# Sequence changes in a nanobody against a DUF427 protein

The target is a DUF427 domain-containing protein from Hyphomicrobiales, and the binder is a nanobody (VHH) of 124 residues.

Target sequence: MPEKPVRIPGPDHPITIEANPARVVVTLAGRVIADSRRALTLREASYPPVQYIPRDDVDMSLLETSLHTTYCPYKGQCSYYSIPFGGEGAVNAAWSYEAPYQSVVAIKDHLAFYPDRVDRIAQD

Starting nanobody: QVQLVESGGGLVQTGDSLRLSCAASGRTLSLYSIGWFRQAPGKERELVAAISEFGRRTYYADFAKGRFTISRDNAKNMLYLRMSSLKPEDTAVYYCAALSSPGFILREEYFLYWGQGTQVTVSS

This is the structural model for those sequences.
């Protein structure tokens, strides 16, 4: 069996990661899931930017580890977390690349959230 | 891990409608954004339509807009593509594929699980 493909970002598929100086707050059902001034903005090709929030700025006690995993050829294996008090709408609501490939190593120990599986991802 | 099997292809005439189905097994389809691709003889494979895990986001290629509708039934573990106003140019093998990356990044290399395809032939 061939190994999973590995790709390096380039002109056909650019990926950039930049510090986000804004305050990023993730809320669900009136509760703060994450609150950070140290988020990283990952931009990938023409897709909307994604905020990666340091794990230390996420209330991990509100999250539950999921058995679901996926794979990105540019970033590596992706792990998921659910937010149990959010019910079915918050299943696999967050993801993390725990061993990211070198080109995106900066997002190690960061979580990102699906905007439609939380109430708000605010930037101030 | 997820197994995908397409059905519903066949020979039809210009102007006809046809519904393709994609049955998933091994894993629940609700874990994945899913897309339909097609490949005509001598052409590169191209994305036709895609739908997110809970159906809140959809994508249609320009040639499909207004004629094709993607839908999913997570309770039945099924994905559908309804095609109307079919043209000879729609003749192709149609594939169902699961997106194996967080977000809705619709690059072919992010689709890791593929069905074997179903032939659609549209005669004049």
């Amino acid at each position: 069996m061939p190994e999973k493909p590995v790709r390096i970002p380039g002109p056909d598929h650019p990926i950039t990661i930049e510090a986000n100086p804004a305050r990023v707050v993730v809320t669900l059902a009136g509760r703060v899931i994450a609150d950070s001034r140290r988020a990283l903005t990952l931009r990938e090709a023409s897709y909307p930017p994604v905020q990666y929030i340091p794990r230390d700025d996420v209330d991990m006690s509100l999250l539950e580890t999921s058995l679901h995993t996926t794979y990105c050829p540019y970033k590596g294996q992706c792990s998921y977390y659910s937010i149990p008090f959010g019910g079915e709408g918050a299943v696999n609501a967050a993801w993390s690349y725990e061993a990211p490939y070198q080109s995106v190593v900066a997002i190690k120990d960061h979580l990102a959230f699906y905007p439609d599986r939380v109430d708000r991802i605010a930037q101030d | 891990q997820v197994q995908l099997v397409e059905s519903g292809g066949g020979l039809v005439q210009t102007g006809d409608s046809l519904r393709l189905s994609c049955a998933a097994s091994g894993r629940t389809l609700s874990l994945y954004s899913i897309g339909w691709f097609r490949q005509a003889p001598g052409k590169e494979r191209e994305l036709v339509a895609a739908i997110s895990e809970f159906g809140r986001r959809t994508y249609y290629a320009d040639f499909a807009k207004g004629r094709f509708t993607i839908s999913r039934d997570n309770a039945k573990n099924m994905l559908y593509l309804r095609m109307s106003s079919l043209k000879p140019e729609d003749t192709a093998v149609y594939y169902c594929a699961a997106l194996s990356s967080p977000g809705f990044i619709l690059r072919e290399e992010y689709f890791l699980y593929w069905g074997q395809g179903t032939q659609v032939t549209v005669s004049s």

Residues are numbered sequentially along each chain, not by an antibody scheme. All structures and binding changes described here are computational predictions, not experimental observations.

The site spans strands and loops of the target and is rich in aromatic residues. The nanobody's CDR1 lies against target H68, and CDR2 meets target D116 and R117. CDR3 covers the rest, including target H13, E44, Y47, the stretch from Y71 to Y74, and a patch formed by C78, Y80, W95 and Y97. Each design is made from, and compared with, the best sequence so far, called the baseline.

## 1. E53S and F104Y

With E53S in CDR2 and F104Y in CDR3, predicted affinity rises, and both changes enter the baseline. The salt bridge from binder E53 to target R117 becomes a hydrogen bond from serine, while residue 104 only grazes target Y47 before and after. Binder F54 gains contact with target G89, and binder S101 with target C72. A closer fit may outweigh the lost charge pair, though neither change can be credited alone.

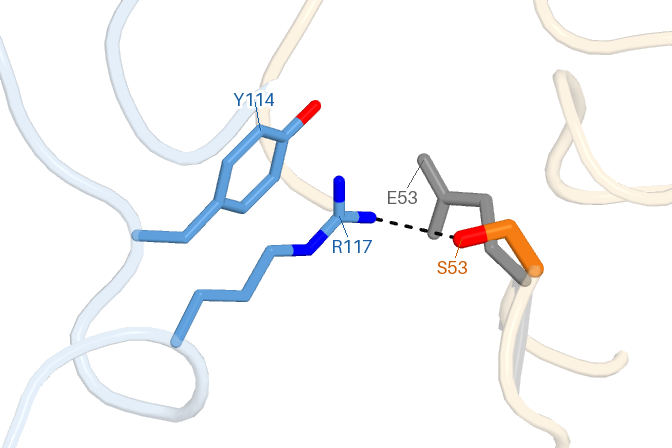
E53S beside target Y114 and R117, with the old side chain in gray, the new one in orange and target residues in blue. Throughout, dashed lines are the polar contacts of just the one model drawn; a bond that most other predictions lack is treated as absent in the text.

## 2. Y32Q and L112I

Combining Y32Q in CDR1 with L112I in CDR3 is predicted to impair binding severely. In the baseline, binder Y32 rests on target H68 and binder L112 on target Y71. The new design cannot be placed reliably on the target, so its contacts are unknown. Losing the aromatic ring or moving the aliphatic branch could each spoil the packing.

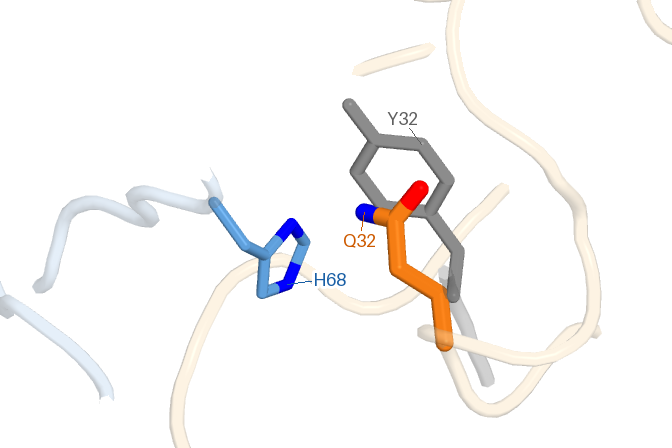
Y32Q beside target H68.

## 3. R56P

R56P in CDR2 makes the modelled interaction much weaker. The arginine donates a hydrogen bond to the backbone of target D116, and no dependable complex emerges with proline. Proline cannot supply that bond and also restricts the loop backbone, either of which may explain the loss.

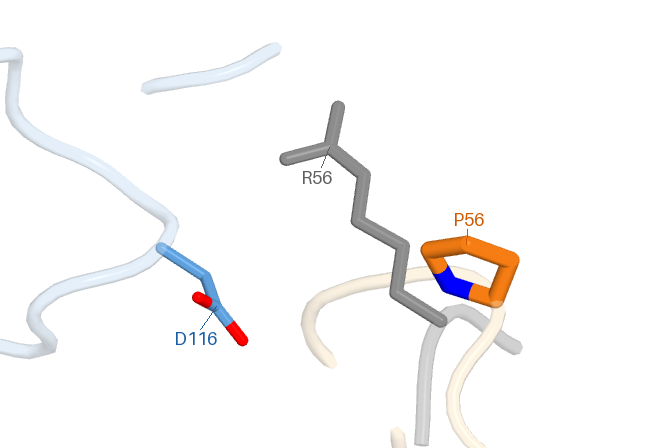
R56P beside target D116.

## 4. S33D and I105P

S33D in CDR1 and I105P in CDR3 are together predicted to be deleterious. Binder residue 33, previously without a stable partner, forms a salt bridge with target R117. Proline keeps isoleucine's contact with target Y47, which binder Y110 now also reaches. However, binder S100 loses its side-chain hydrogen bond to the target Y71 backbone, and the packing gained in design 1 disappears. The new charge pair apparently does not compensate.

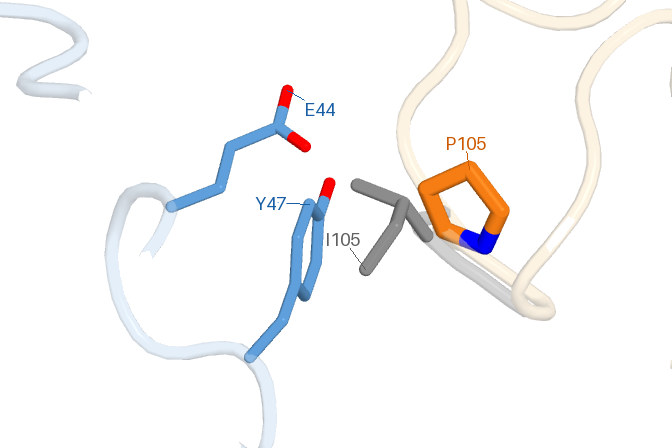
I105P with target E44 and Y47.

## 5. R56S and I105L

Predicted affinity falls steeply when R56S is paired with I105L. The binding arrangement becomes uncertain. Serine is probably too short to replace the bond from binder R56 to target D116, and leucine may fit target Y47 differently from isoleucine, but the two effects cannot be separated.

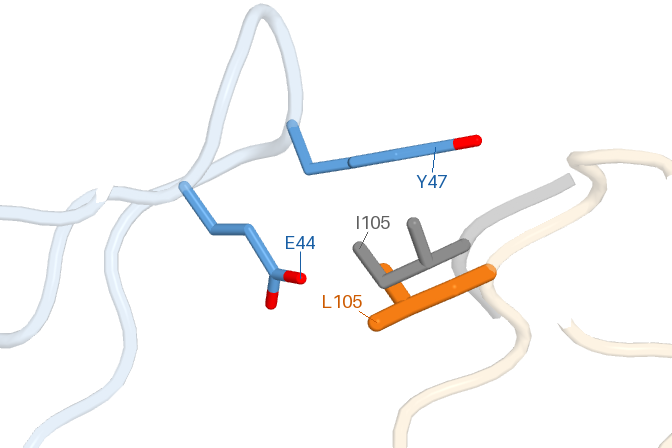
I105L with target E44 and Y47.

## 6. R107L

The single CDR3 change R107L is predicted to improve binding and is carried forward. Arginine hydrogen-bonds to target H13 and the backbone of target D12, and lies against target H13 and Y47. Leucine keeps only the Y47 contact, so the contacts alone do not explain the gain. One possibility is that a compact nonpolar group suits this ring while avoiding the cost of stripping water from a flexible, charged side chain.

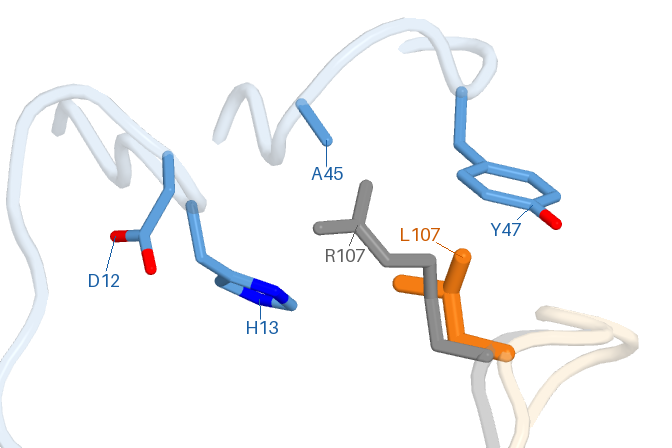
R107L with target D12, H13, A45 and Y47.

## 7. G103D and L106F

Introducing G103D and L106F into CDR3 greatly weakens the modelled interaction. Both baseline residues bind through their backbones, G103 to target Y114 and L106 to target Y47. The variant has no well-defined bound structure. Larger side chains may disturb the loop shape that aligns these hydrogen bonds, and aspartate also brings a charge.

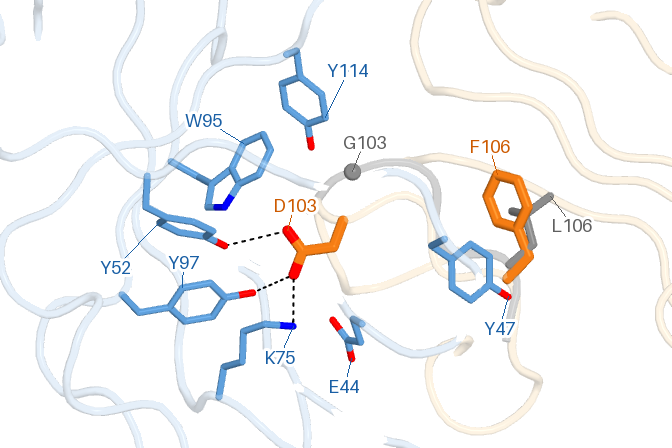
G103D and L106F among target residues including E44, Y47 and Y114.

## 8. P102Y and E109Y

The CDR3 pair P102Y and E109Y is predicted to be strongly deleterious. Binder P102 nestles against target C78, Y80, W95 and Y97, while binder E109 contacts target R7 and hydrogen-bonds to target H13 and Y74. With the tyrosines, the nanobody's position is unresolved. The first may be too bulky for the proline's niche, and the second removes a carboxylate suited to its polar neighbours.

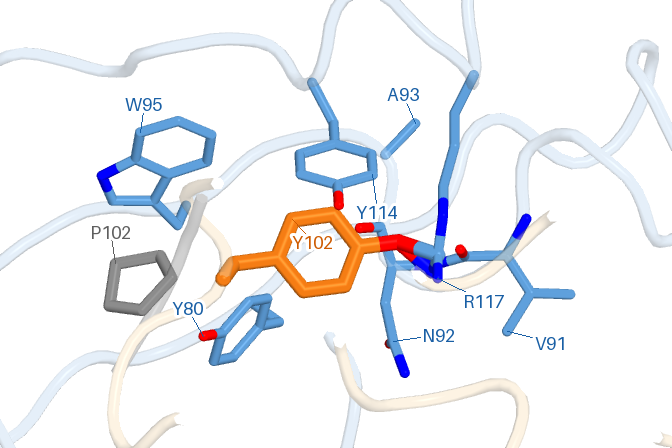
P102Y among target residues including Y80, W95 and Y114.

## 9. I105G

I105G alone causes a large fall in predicted affinity. Glycine removes the side chain that rests on target Y47, and the complex is no longer modelled with confidence. This isolates binder I105 as important, probably for its nonpolar packing and perhaps also for the stiffness that a β-branched residue gives CDR3.

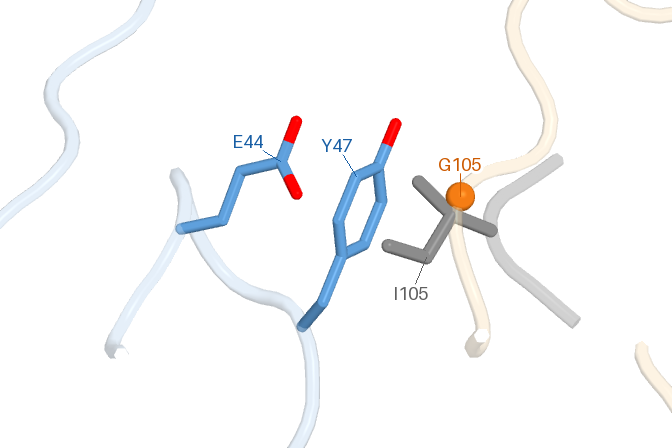
I105G with target E44 and Y47.

## 10. R57P and I105Y

With R57P in CDR2 and I105Y, the modelled interaction gets far weaker. Binder R57 only brushes target D116, whereas binder I105 sits against target Y47. No trustworthy structure shows what replaces these contacts. Proline could distort CDR2, or tyrosine could crowd the space beside target Y47.

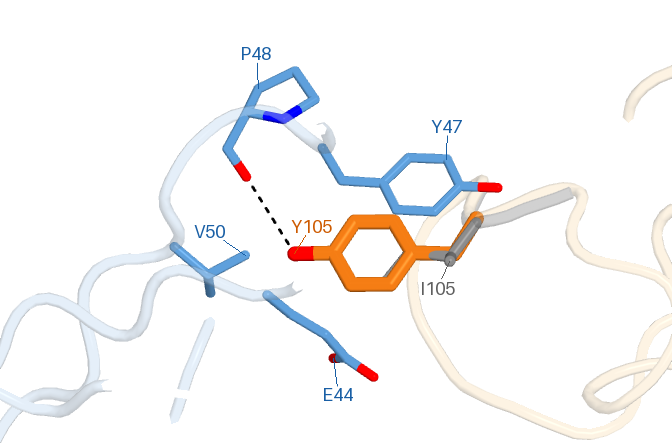
I105Y with target E44, Y47, P48 and V50.

## 11. R27N and L107S

R27N in CDR1, together with L107S, is predicted to impair binding greatly. Binder residue 27 gives up only a marginal contact with target H68. Serine at 107 scarcely reaches target Y47, and neighbouring binder L106 loses its backbone hydrogen bond to that tyrosine. This suggests that position 107 needs enough bulk to seat the loop, although R27N may contribute.

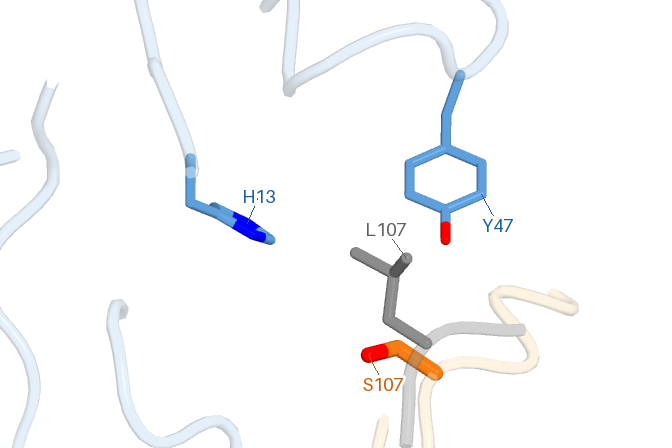
L107S with target H13 and Y47.

## 12. R57L and Y110K

Predicted affinity drops sharply with R57L and the CDR3 change Y110K. Binder R57 is peripheral, but binder Y110 hydrogen-bonds to target H13 and E44 and also lies against target C72, P73 and Y74. Lysine cannot reproduce that combination of flat ring and hydroxyl. Y110K is thus the likelier cause, though no reliable bound structure is available to support this.

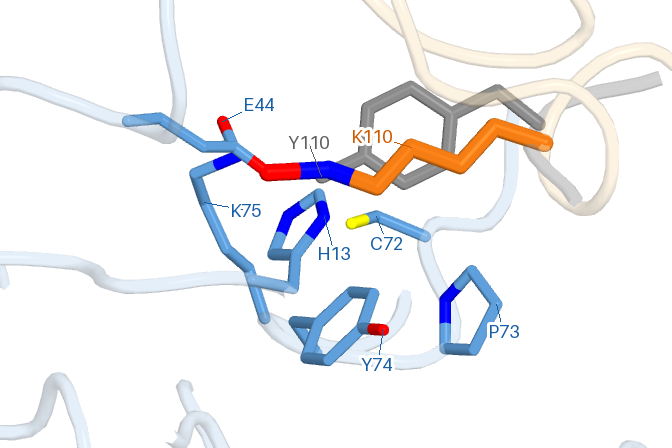
Y110K with target H13, E44, C72, P73, Y74 and K75.

## 13. S53R and I105L

The design carrying S53R and I105L has a much weaker modelled interaction. Its placement on the target is uncertain. Binder S53 hydrogen-bonds to target R117, so arginine here would probably bring two bulky positive groups together. I105L, at the contact with target Y47, is shared with design 5 and may itself be costly.

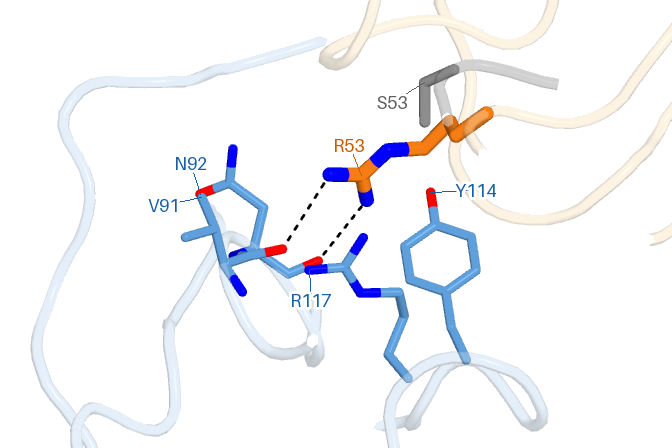
S53R with target V91, N92, Y114 and R117.

## 14. I105T and L107F

When I105T accompanies L107F, predicted affinity falls. Threonine still contacts target Y47, phenylalanine extends from that ring to target H13 and A45, and binder S100 gains a backbone hydrogen bond to target T70. These added contacts do not account for the decline. Threonine's polarity or phenylalanine's bulk may carry a cost that they do not reveal.

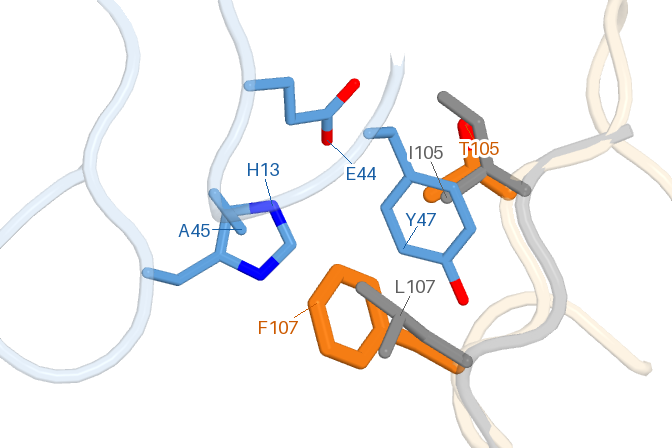
L107F and I105T with target H13, E44, A45 and Y47.

## 15. R27N and I105W

Pairing R27N with I105W is predicted to be highly deleterious. The model finds no convincing way to seat this nanobody. Since binder R27 merely skims target H68, an oversized tryptophan beside target Y47 is a plausible cause. R27N also appears in design 11, however, and cannot be assumed harmless.

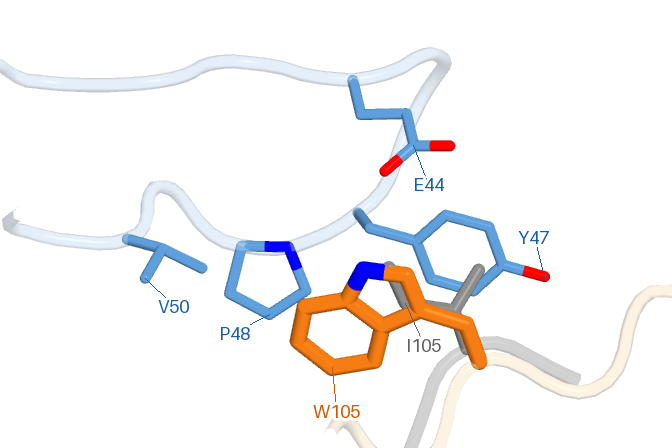
I105W with target E44, Y47, P48 and V50.

## 16. S101V and G103D

The CDR3 changes S101V and G103D weaken the modelled interaction. Valine preserves serine's contact with target C72. Aspartate lands near the likewise negative target E44, and the backbone hydrogen bond to target Y114 shifts from binder residue 103 to P102. Binder R56 and I105 gain packing with target D116 and E44 respectively, but binder L106 loses its bond to target Y47. Charge repulsion and a displaced loop would fit both this result and design 7.

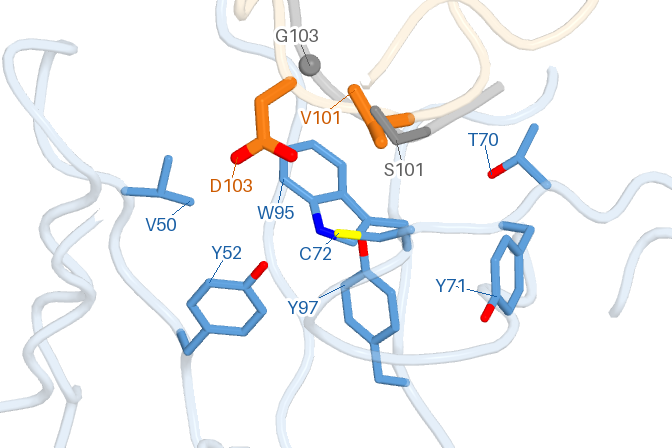
S101V and G103D among target residues including Y52, C72, W95 and Y97.

## 17. S100N and S101V

The CDR3 changes S100N and S101V make the modelled interaction much stronger, and both join the baseline. Binder residue 100 keeps its backbone-to-backbone hydrogen bond with target Y71 but trades its side-chain bond there for packing against target T70. Valine maintains the contact with target C72, while binder L112 leaves target Y71.

Valine may suit the nonpolar cysteine better than serine does, and asparagine may cover the target strand more fully. S101V is also present in design 16, where G103D could mask a benefit, so the share due to each change is unknown.

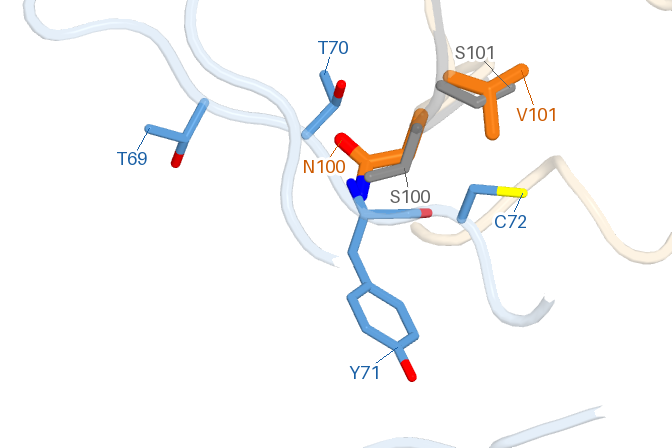
S100N and S101V with target T69, T70, Y71 and C72.

## 18. R57Q and I105G

R57Q combined with I105G lowers predicted affinity by a wide margin. Glutamine makes a glancing contact with target D116, where the baseline arginine has no persistent partner. Glycine hardly reaches target Y47, which also loses its hydrogen bond with binder L106 and its packing with binder L107. Binder F54 separates from target G89 as well. Read alongside design 9, this suggests that I105 supports its neighbours' contacts as well as its own.

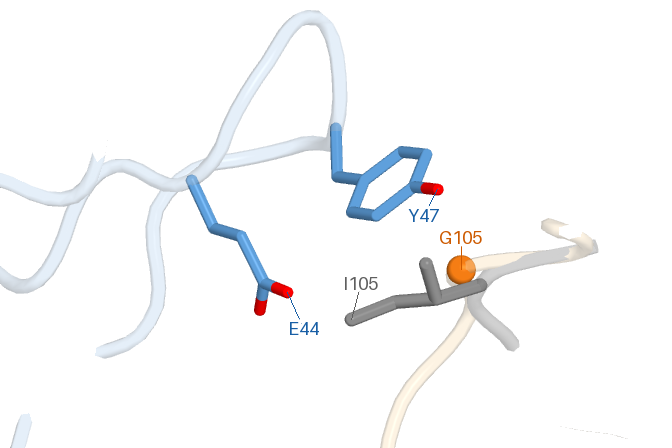
I105G beside target E44 and Y47.

## The final design and what the target favors

Design 17 is the best overall. It carries E53S, S100N, S101V, F104Y and R107L, has a confidently modelled interface, and is predicted to bind far better than the starting nanobody.

Final nanobody: QVQLVESGGGLVQTGDSLRLSCAASGRTLSLYSIGWFRQAPGKERELVAAISSFGRRTYYADFAKGRFTISRDNAKNMLYLRMSSLKPEDTAVYYCAALNVPGYILLEEYFLYWGQGTQVTVSS

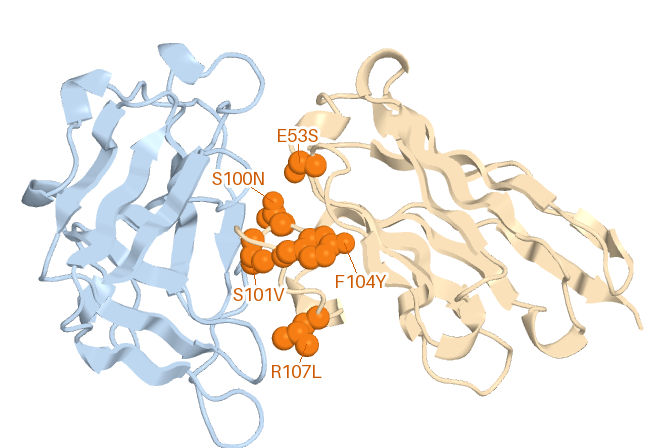
The final complex, with the target in pale blue, the binder in pale orange and side chains that differ from the start as orange spheres.

The predictions favor an interface carried mainly by CDR3. Binder N100 and V101, favored as a pair, lie along target T70 to C72, and compact P102 fits the aromatic patch around target W95. Target Y47 is best served by medium-sized aliphatic residues, binder I105 and L107, flanking the backbone hydrogen bond from L106. Binder G103 bonds to target Y114 through its backbone. Binder Y110 supplies a ring and hydroxyl for target H13, E44 and C72 to Y74, while binder E109 forms a salt bridge with target R7.

Outside CDR3, the favored sequence has small, polar S53 and aromatic F54 at target R117, R56 reaching the backbone of target D116, and L31 and Y32 against target H68.

The clearest things to avoid in the binder are glycine at 105 and proline at 56, each predicted to be very damaging alone. Paired changes argue, less directly, against the other replacements tried at 105, aspartate at 103, arginine at 53, serine at 107, and giving up Y32, P102, E109 or Y110. Extra contacts or a new salt bridge do not guarantee higher predicted affinity. The predictions instead favor well-fitting side chains that leave the backbone hydrogen bonds of CDR3 intact.